Editing a minibinder against a bacterial methyltransferase

The target, a bacterial type 11 methyltransferase or one domain of it: MTFIDKIQVAERLRYGQRLALELGCGPRKRYADAIGIDRLDYPGVDMVGDVFEILRSLPTACVQSVHAYHFFEHVIDLPALLEEIARVLKPGGLLDVEVPHFANPYFYSDPTHSKFFGLYTFSYLARDGLFHRRVPGYGGTVFFELVDVRLDFDSPFLVRGLIKRTIGPLFNLTRWLQEFYEENLCYVLPCYQLRFSLRRLP

The starting design, a 75-residue minibinder: SIRKELRKIMFKAATLVKNGDYDELAKYFRKSHKKYAKNPKVQKYIFALFILVILIYLSYPGEYDEFIEDLKKAQ

A model of the two together, with the target as the first chain:
Amino acid sequence: MTFIDKIQVAERLRYGQRLALELGCGPRKRYADAIGIDRLDYPGVDMVGDVFEILRSLPTACVQSVHAYHFFEHVIDLPALLEEIARVLKPGGLLDVEVPHFANPYFYSDPTHSKFFGLYTFSYLARDGLFHRRVPGYGGTVFFELVDVRLDFDSPFLVRGLIKRTIGPLFNLTRWLQEFYEENLCYVLPCYQLRFSLRRLP
Amino acid sequence: SIRKELRKIMFKAATLVKNGDYDELAKYFRKSHKKYAKNPKVQKYIFALFILVILIYLSYPGEYDEFIEDLKKAQ
Repeated sequence: MTFIDKIQVAERLRYGQRLALELGCGPRKRYADAIGIDRLDYPGVDMVGDVFEILRSLPTACVQSVHAYHFFEHVIDLPALLEEIARVLKPGGLLDVEVPHFANPYFYSDPTHSKFFGLYTFSYLARDGLFHRRVPGYGGTVFFELVDVRLDFDSPFLVRGLIKRTIGPLFNLTRWLQEFYEENLCYVLPCYQLRFSLRRLP
Repeated sequence: SIRKELRKIMFKAATLVKNGDYDELAKYFRKSHKKYAKNPKVQKYIFALFILVILIYLSYPGEYDEFIEDLKKAQ
């Protein structure tokens, strides 16, 4: 009721069209075939409104993938978002997330950011077979398995960006190196963002 | 892939550092660097890789074996 559906999404999903969502897609959707969802009415946004209300309107197990780029850091109830994403995903479906790293100095300049993200953030909320450090679970149903985590290094400044993109990728060679980086070096050579890949459990 | 090659190079460099085989480490650096003479981007990764291995050894010697074992598993 409180959202705009420009393309009759429920009908298209019934016929197997557009089997992906992009949450918080902004003025330029990264995946042309994904259903673009945003609070603001940009060109290319297919559904305009609150992401939770839009997700609730969609059928169970209707998409194969969900993508969110610099969106999750604005979400207050992250467990509730994950539960609703799990509902709309087919079993074995994928969730790809990009969020600022907690040591990113530009994270704090955006007054809409409400969450800190590090290597282990989804380890509290998903099944984690990746990292050596174990974190507690917060109870409740676990809907996802953590498949991959990547550190992305960049800078708006040319020379600093070149240095980060040369050295930074080495920390992604193994999980031990990722964990070593975040514990010891992340404030000296700040990571720009994290990429998470999660798979919906059966 | 280049990621797989870099892991392999890092594992051997880390093993040479652990064993104190610094003459062999220097030879291996020169060989690895020369192998990618036509790819300066990869040469930069190799240089940074050797420095990183040495820094990990000096900074965290008590956990260095875990680092090597993690690299071995990634082979």

The site is a mostly helical stretch of the target from Arg165 to Leu185, with Thr174 in a loop. It offers aliphatic side chains such as Leu170, Leu173 and Leu177, and the rings of Phe171, Trp176 and Phe180. The binder meets it with its first, third and fourth helices and a loop. All structures and binding outcomes here are computed estimates, and none has been measured.

Each variant is built on the template, the best design so far, and compared with it. The starting design is the first template.

The first edit is Leu71 to Tyr, in the binder's fourth helix, where the leucine only grazes the target's Thr174. In your opinion, does this push the predicted affinity up or down?

Result: Down. The variant has no reliable modelled placement on the target. A large, rigid ring may be hard to fit at this edge of the interface, and Leu71 stays.

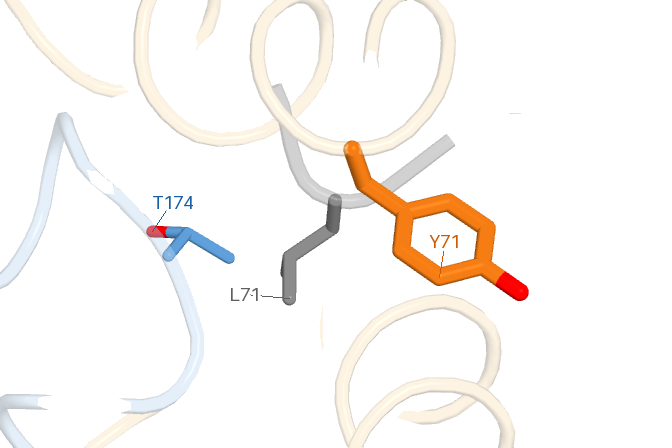
Leu71 to Tyr beside the target's Thr174, with the old side chain gray, the new one orange and target residues blue. In every panel, a dashed line is a polar contact in that particular model; the text goes by what most predictions agree on, which may be fewer bonds.

Leu52, in the binder's third helix, rests against the target's Leu170 and Phe171. True or false: the Leu52 to Gln variant would outperform the template in predicted binding?

Result: False, it would underperform, and how it would sit is uncertain. Glutamine is close to leucine in size, but its amide needs hydrogen-bond partners that these two hydrophobic side chains cannot supply, which is the likely cost.

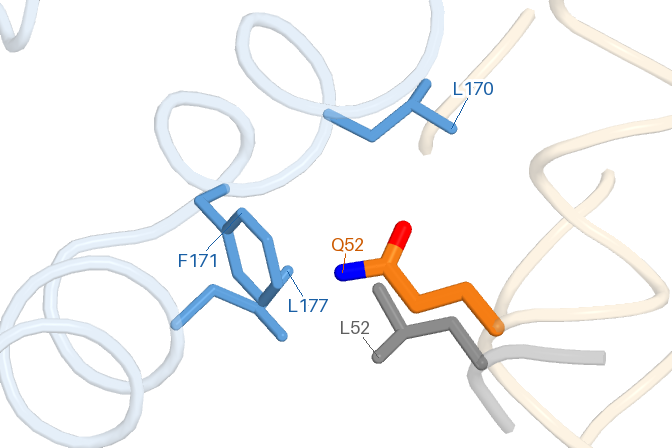
Leu52 to Gln, with the target's Leu170, Phe171 and Leu177.

In the binder's first helix, Arg3 lies near the target's like-charged Arg150, and Met10 touches the target's Leu173 and Leu177. Leu52 still covers Leu170 and Phe171. True or false: combining Arg3 to Lys, Met10 to His and Leu52 to Ala would boost the computed affinity?

Result: False; computed affinity goes down, and no dependable arrangement emerges. Lysine keeps the positive charge, histidine brings polarity to a greasy patch, and alanine shortens a hydrophobic contact. Any of these could contribute, and all are dropped.

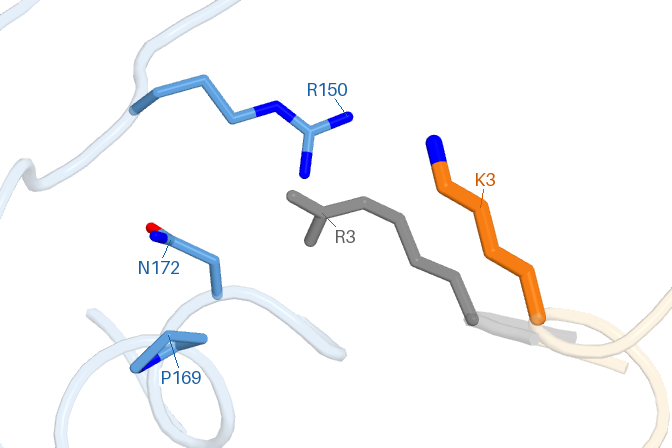
Arg3 to Lys, with the variant laid onto the template's pose, near the target's Arg150, Pro169 and Asn172.

Ile56, in the binder's third helix, lies against the target's Trp176 and Phe180. Would the Ile56 to Tyr variant hurt the binder's modelled grip?

Result: Yes, it is predicted to weaken binding, and its position on the target is unresolved. Aromatic neighbors do not guarantee room for another ring, and tyrosine probably fits this space less well than the compact isoleucine.

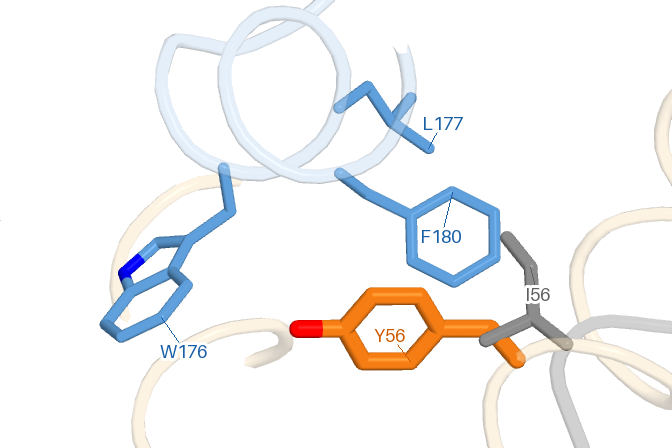
Ile56 to Tyr, with the target's Trp176, Leu177 and Phe180.

Lys44, in the binder's third helix, brushes the target's Thr166. Asp70, in the fourth, lies against the target's Trp176 and hydrogen-bonds to its backbone, as well as to His132 and Thr174. If the binder carried Lys44 to Arg and Asp70 to Ala, would its predicted binding get stronger?

Result: Yes, it is predicted to get stronger, and both edits enter the template. Arg44 makes only glancing contact with the target's Leu162 and Thr166. Ala70 gives up the hydrogen bonds but stays against Trp176. Burying a carboxylate means stripping away its water, a cost those bonds may not have repaid, although the gain cannot be assigned to either edit alone.

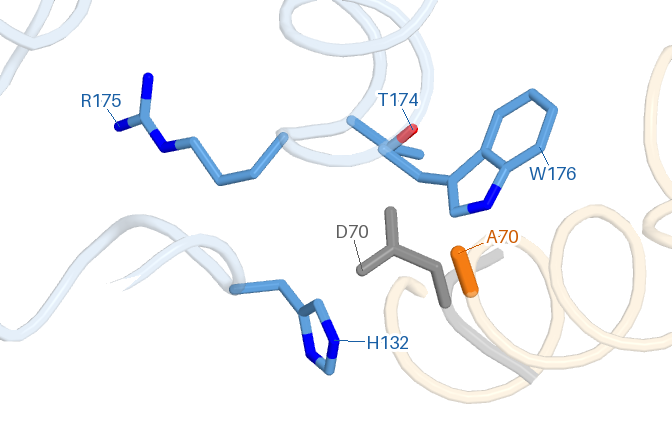
Asp70 to Ala, with the target's His132, Thr174, Arg175 and Trp176.

In this template, the binder's Arg3 remains near the target's Arg150 and hydrogen-bonds to the backbone of Asn172. Ala48, in the third helix, lightly touches the target's Thr166, Ile167 and Leu170. Which way do you think Arg3 to Phe with Ala48 to Arg moves the expected affinity?

Result: Down. Phe3 settles against the target's Pro169 and Leu173, while Arg48 meets Thr166 and Ile167 and hydrogen-bonds to the threonine. The binder's Tyr45 gains contact with Leu170 and a hydrogen bond to the backbone of Arg165. However, Leu52 loses Leu170 and position 3 loses its bond to Asn172. Those losses may outweigh the additions, and neither edit is kept.

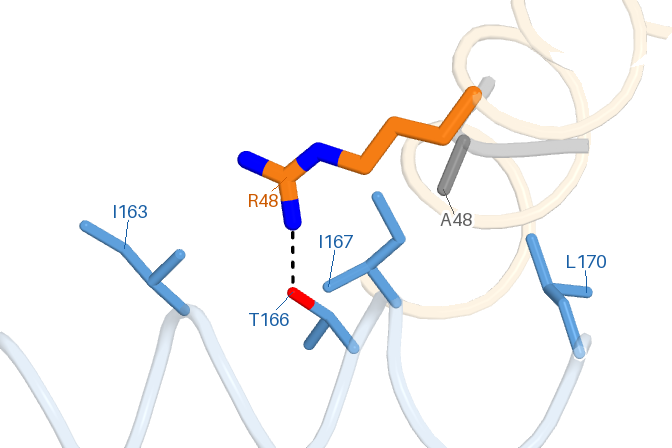
Ala48 to Arg, with the target's Ile163, Thr166, Ile167 and Leu170.

Leu6, in the binder's first helix, leans on the target's Leu173. True or false: the Leu6 to Lys variant would beat the template in modelled binding?

Result: False, it would fall far behind, with no trustworthy docked structure. The edit puts a charge where two leucines met, and an ammonium group is probably costly to shield from water there.

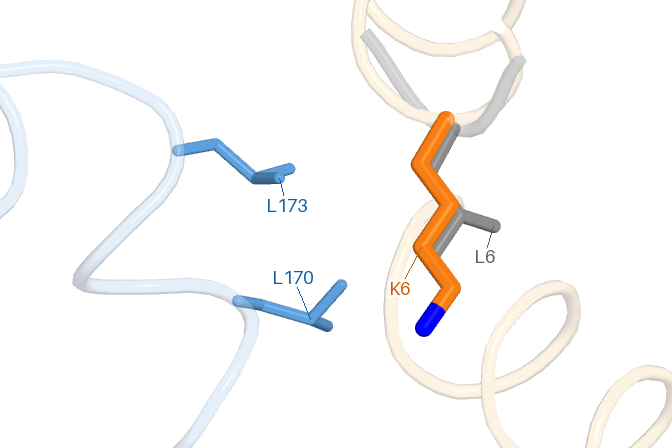
Leu6 to Lys, with the target's Leu170 and Leu173.

The binder's Ile56 still touches the target's Trp176 and Phe180. True or false: Ile56 to Val would raise the predicted affinity?

Result: False; predicted affinity falls. Valine reaches both rings, but with one carbon fewer it probably fills the space less snugly. Since tyrosine also fares worse, the position seems to prefer a side chain of about isoleucine's size.

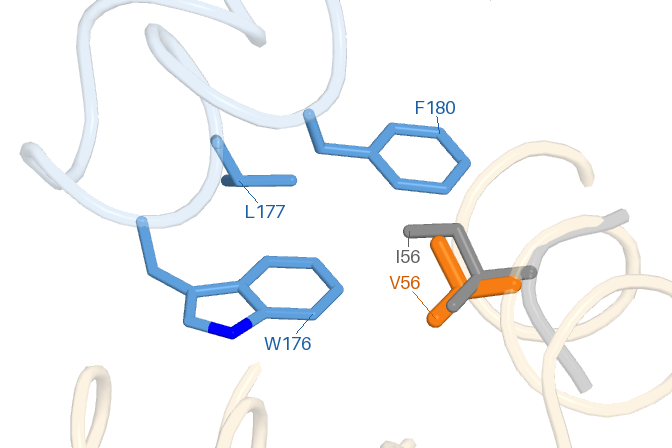
Ile56 to Val, with the target's Trp176, Leu177 and Phe180.

The binder's Arg44 skims the target's Leu162 and Thr166, and Ala74, near the end of the fourth helix, just reaches Thr174. Would Arg44 to Asn with Ala74 to Leu loosen the computed grip?

Result: Yes, computed binding weakens, and the variant cannot be placed with confidence. Both original contacts are marginal, so they do little to explain the loss or to say which edit causes it. The template is unchanged.

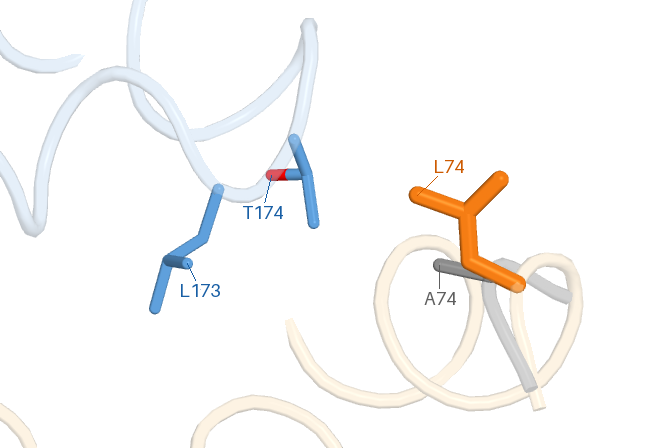
Ala74 to Leu, with the target's Leu173 and Thr174.

Tyr60, in a binder loop, lies against the target's Phe180 and Asn184 and hydrogen-bonds to the latter. Leu52 meets Leu170 and Phe171, and Ile56 meets Trp176 and Phe180. With Leu52 to His, Ile56 to Val and Tyr60 to Lys, would the modelled binding get stronger?

Result: No, it would be much weaker in the model, and no clear binding geometry appears. Val56 is already unfavorable alone. Adding a polar ring and a charge along the same hydrophobic surface plausibly deepens the loss, though their shares cannot be separated.

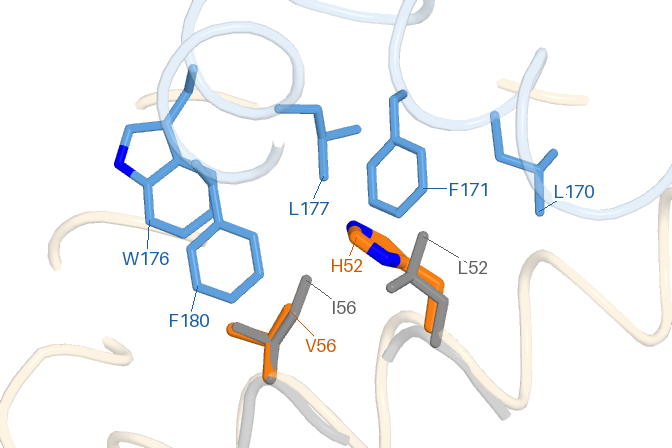
Leu52 to His and Ile56 to Val, with the variant laid onto the template's pose, beside the target's Leu170, Phe171, Trp176, Leu177 and Phe180.

Phe67, in the binder's fourth helix, sits against the target's Trp176 and Leu177. What is your guess for Phe67 to Trp: does the predicted affinity go up or down?

Result: Down, by a large margin, and the complex is too uncertain to show new contacts. Tryptophan is still largely hydrophobic, so the likelier trouble is that its broad double ring does not fit here.

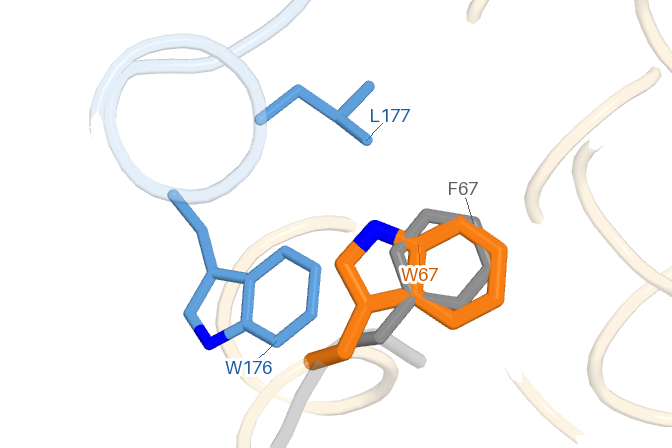
Phe67 to Trp, with the target's Trp176 and Leu177.

Arg7, in the binder's first helix, lies along the target's Leu173. Tyr45, in the third, covers the target's Thr166 and Pro169. True or false: a variant with Arg7 to Ile and Tyr45 to Asp would outdo the template in expected binding?

Result: False, it would do worse, without a well-defined position on the target. Aspartate replaces a ring suited to lying against proline with a short, charged group, and isoleucine lacks arginine's reach. Either or both may matter.

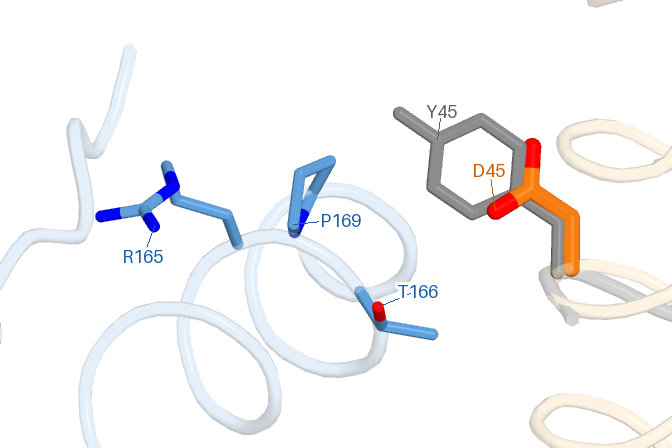
Tyr45 to Asp, with the target's Arg165, Thr166 and Pro169.

The binder's Arg7, beside the target's Leu173, is now edited alone. True or false: Arg7 to Tyr would boost the computed affinity?

Result: False; computed affinity drops, and the docking is again uncertain. In the starting design, Arg7 also hydrogen-bonds to the backbone of Leu173. A flexible chain with a hydrogen-bonding tip may serve this spot in a way that neither tyrosine nor isoleucine can.

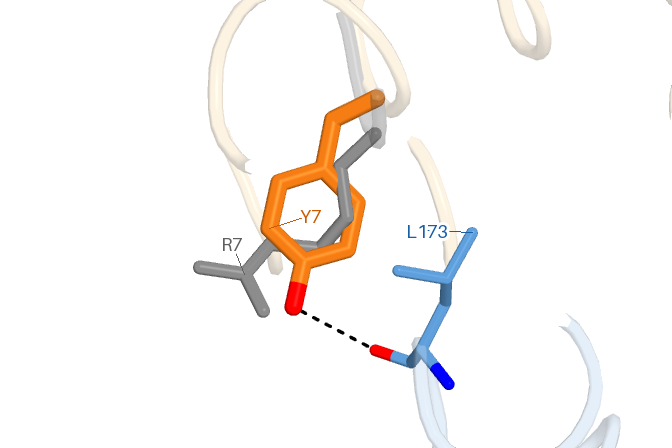
Arg7 to Tyr, with the target's Leu173.

The binder's loop residue Tyr60 touches the target's Phe180 and Asn184, with a hydrogen bond to the asparagine. Would Tyr60 to Phe hurt the predicted grip?

Result: No, it is predicted to improve it, and Phe60 joins the template. The ring keeps both neighbors while the hydrogen bond disappears. This suggests that the ring is the useful part, and that the hydroxyl costs more to take out of water than its bond returns.

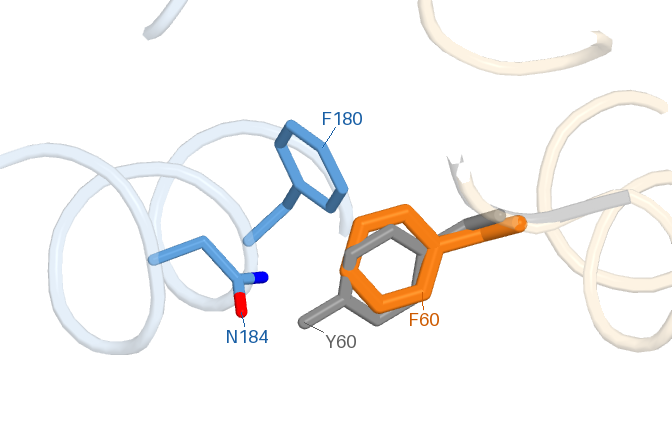
Tyr60 to Phe, with the target's Phe180 and Asn184.

The binder's Phe67 still rests on the target's Trp176 and Leu177. If the binder carried Phe67 to Met, would its expected binding get stronger?

Result: Yes, stronger binding is expected, and Met67 is carried forward. It keeps both partners. Nearby, the binder's Glu63 comes against Trp176 and Phe180, and Glu66 hydrogen-bonds to Trp176, while Met10 loses Leu173 and Ile56 loses Trp176. A slimmer, flexible side chain seems to let the fourth helix settle around the target's tryptophan, which also fits the poor showing of bulky Trp67.

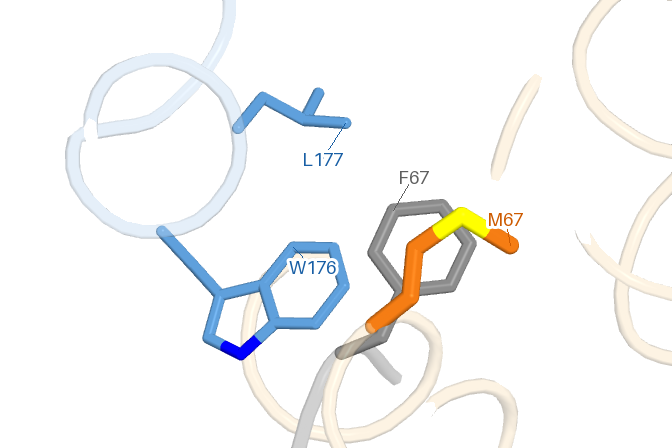
Phe67 to Met, with the target's Trp176 and Leu177.

In the updated template, the binder's Leu71 still has only faint contact with the target's Thr174. Would you expect Leu71 to Phe to send the modelled affinity up or down?

Result: Down, and sharply. Phe71 makes fuller contact with Thr174 and reaches Leu177, but Glu63 loses Trp176 and Phe180, and Glu66 loses its hydrogen bond to Trp176. The ring may wedge the helix away from these partners. Both aromatics tried here fare worse than leucine, pointing to bulk or shape as the problem.

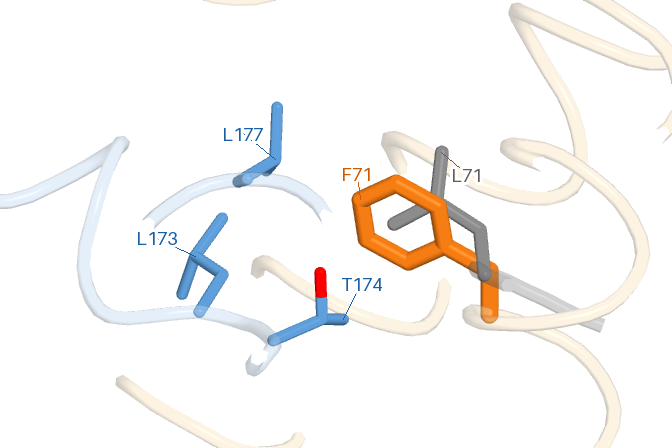
Leu71 to Phe, with the target's Leu173, Thr174 and Leu177.

Glu63, in the binder's fourth helix, lies against the target's Trp176 and Phe180. True or false: the Glu63 to Gln variant would outperform the template in predicted binding?

Result: True, it would outperform it, and it becomes the template. Gln63 keeps both rings and adds a hydrogen bond to the target's Asn184. A neutral amide of nearly the same shape is probably easier to hold against aromatic surfaces than a carboxylate.

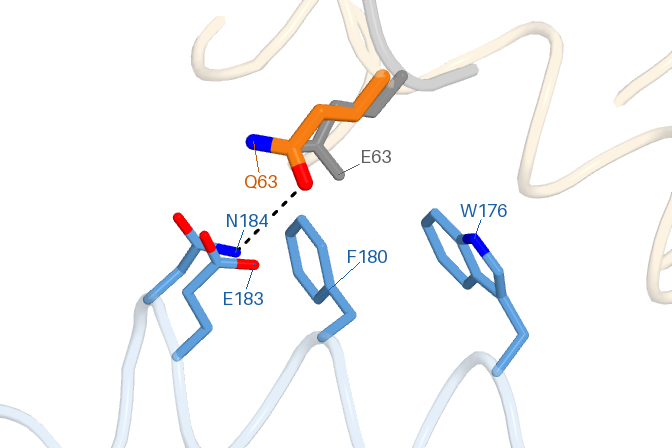
Glu63 to Gln, with the target's Trp176, Phe180, Glu183 and Asn184.

The binder's Arg3 still sits near the target's Arg150 and hydrogen-bonds to the backbone of Asn172. Leu55 and Leu58, in the third helix, have no consistent contact with the target. True or false: Arg3 to Ala, Leu55 to Ala and Leu58 to Lys together would lift the computed affinity?

Result: True, computed affinity goes up, and all three edits are kept. Ala3 merely brushes the target's Leu173, and Ala55 and Lys58 form no lasting contact. Relief of the repulsion with Arg150 may help, but the earlier variant with Phe3 also removes that charge and fares worse. Position 3 is never edited alone, and the other two edits could act through the binder's own fold.

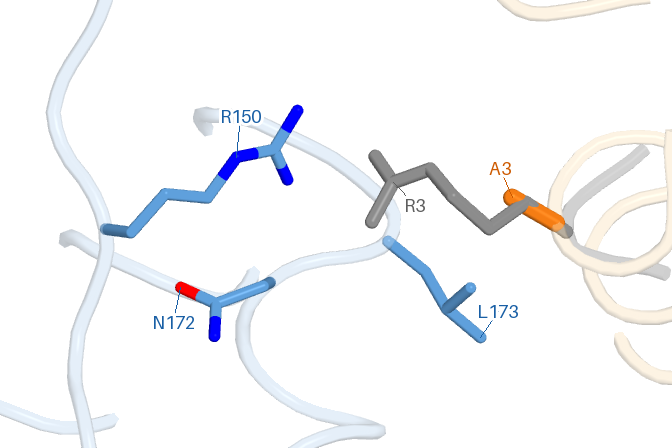
Arg3 to Ala, with the target's Arg150, Asn172 and Leu173.

That variant is the best design overall: SIAKELRKIMFKAATLVKNGDYDELAKYFRKSHKKYAKNPKVQRYIFALFILVIAIYKSFPGQYDEMIEALKKAQ

It carries Ala3, Arg44, Ala55, Lys58, Phe60, Gln63, Met67 and Ala70. Its predicted binding is far better than that of the starting design, and its interface is modelled with confidence. Here Phe60 also reaches the target's Leu185, while the hydrogen bond from Gln63 to Asn184 is no longer seen.

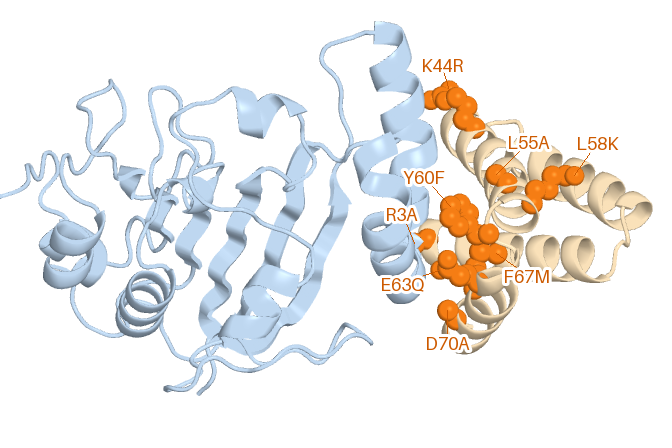
The final complex, with the target pale blue, the binder pale orange and side chains that differ from the start shown as orange spheres.

For this target, the predictions favor a closely fitted, mostly hydrophobic face. Around the target's Leu173 and Leu177, that means the binder's Leu6 and Met10, with Arg7 reaching the backbone of Leu173. The binder's Tyr45 covers Thr166, Pro169 and Leu170, Leu49 adds to the cover on Leu170, and Leu52 meets Leu170 and Phe171. Around the target's Trp176 and Phe180, they favor a medium aliphatic side chain at binder position 56, a nonpolar ring at 60, a neutral amide at 63 and a flexible methionine at 67. Glu66 supplies a hydrogen bond to Trp176, and a small alanine at 70 is compatible with that ring.

The predictions argue against charge at binder position 6, polarity at 52, shrinking 56, and larger rings at 56, 67 or 71. They also give no automatic reward for extra contacts or hydrogen bonds, favoring instead side chains whose size and polarity let the neighboring contacts hold.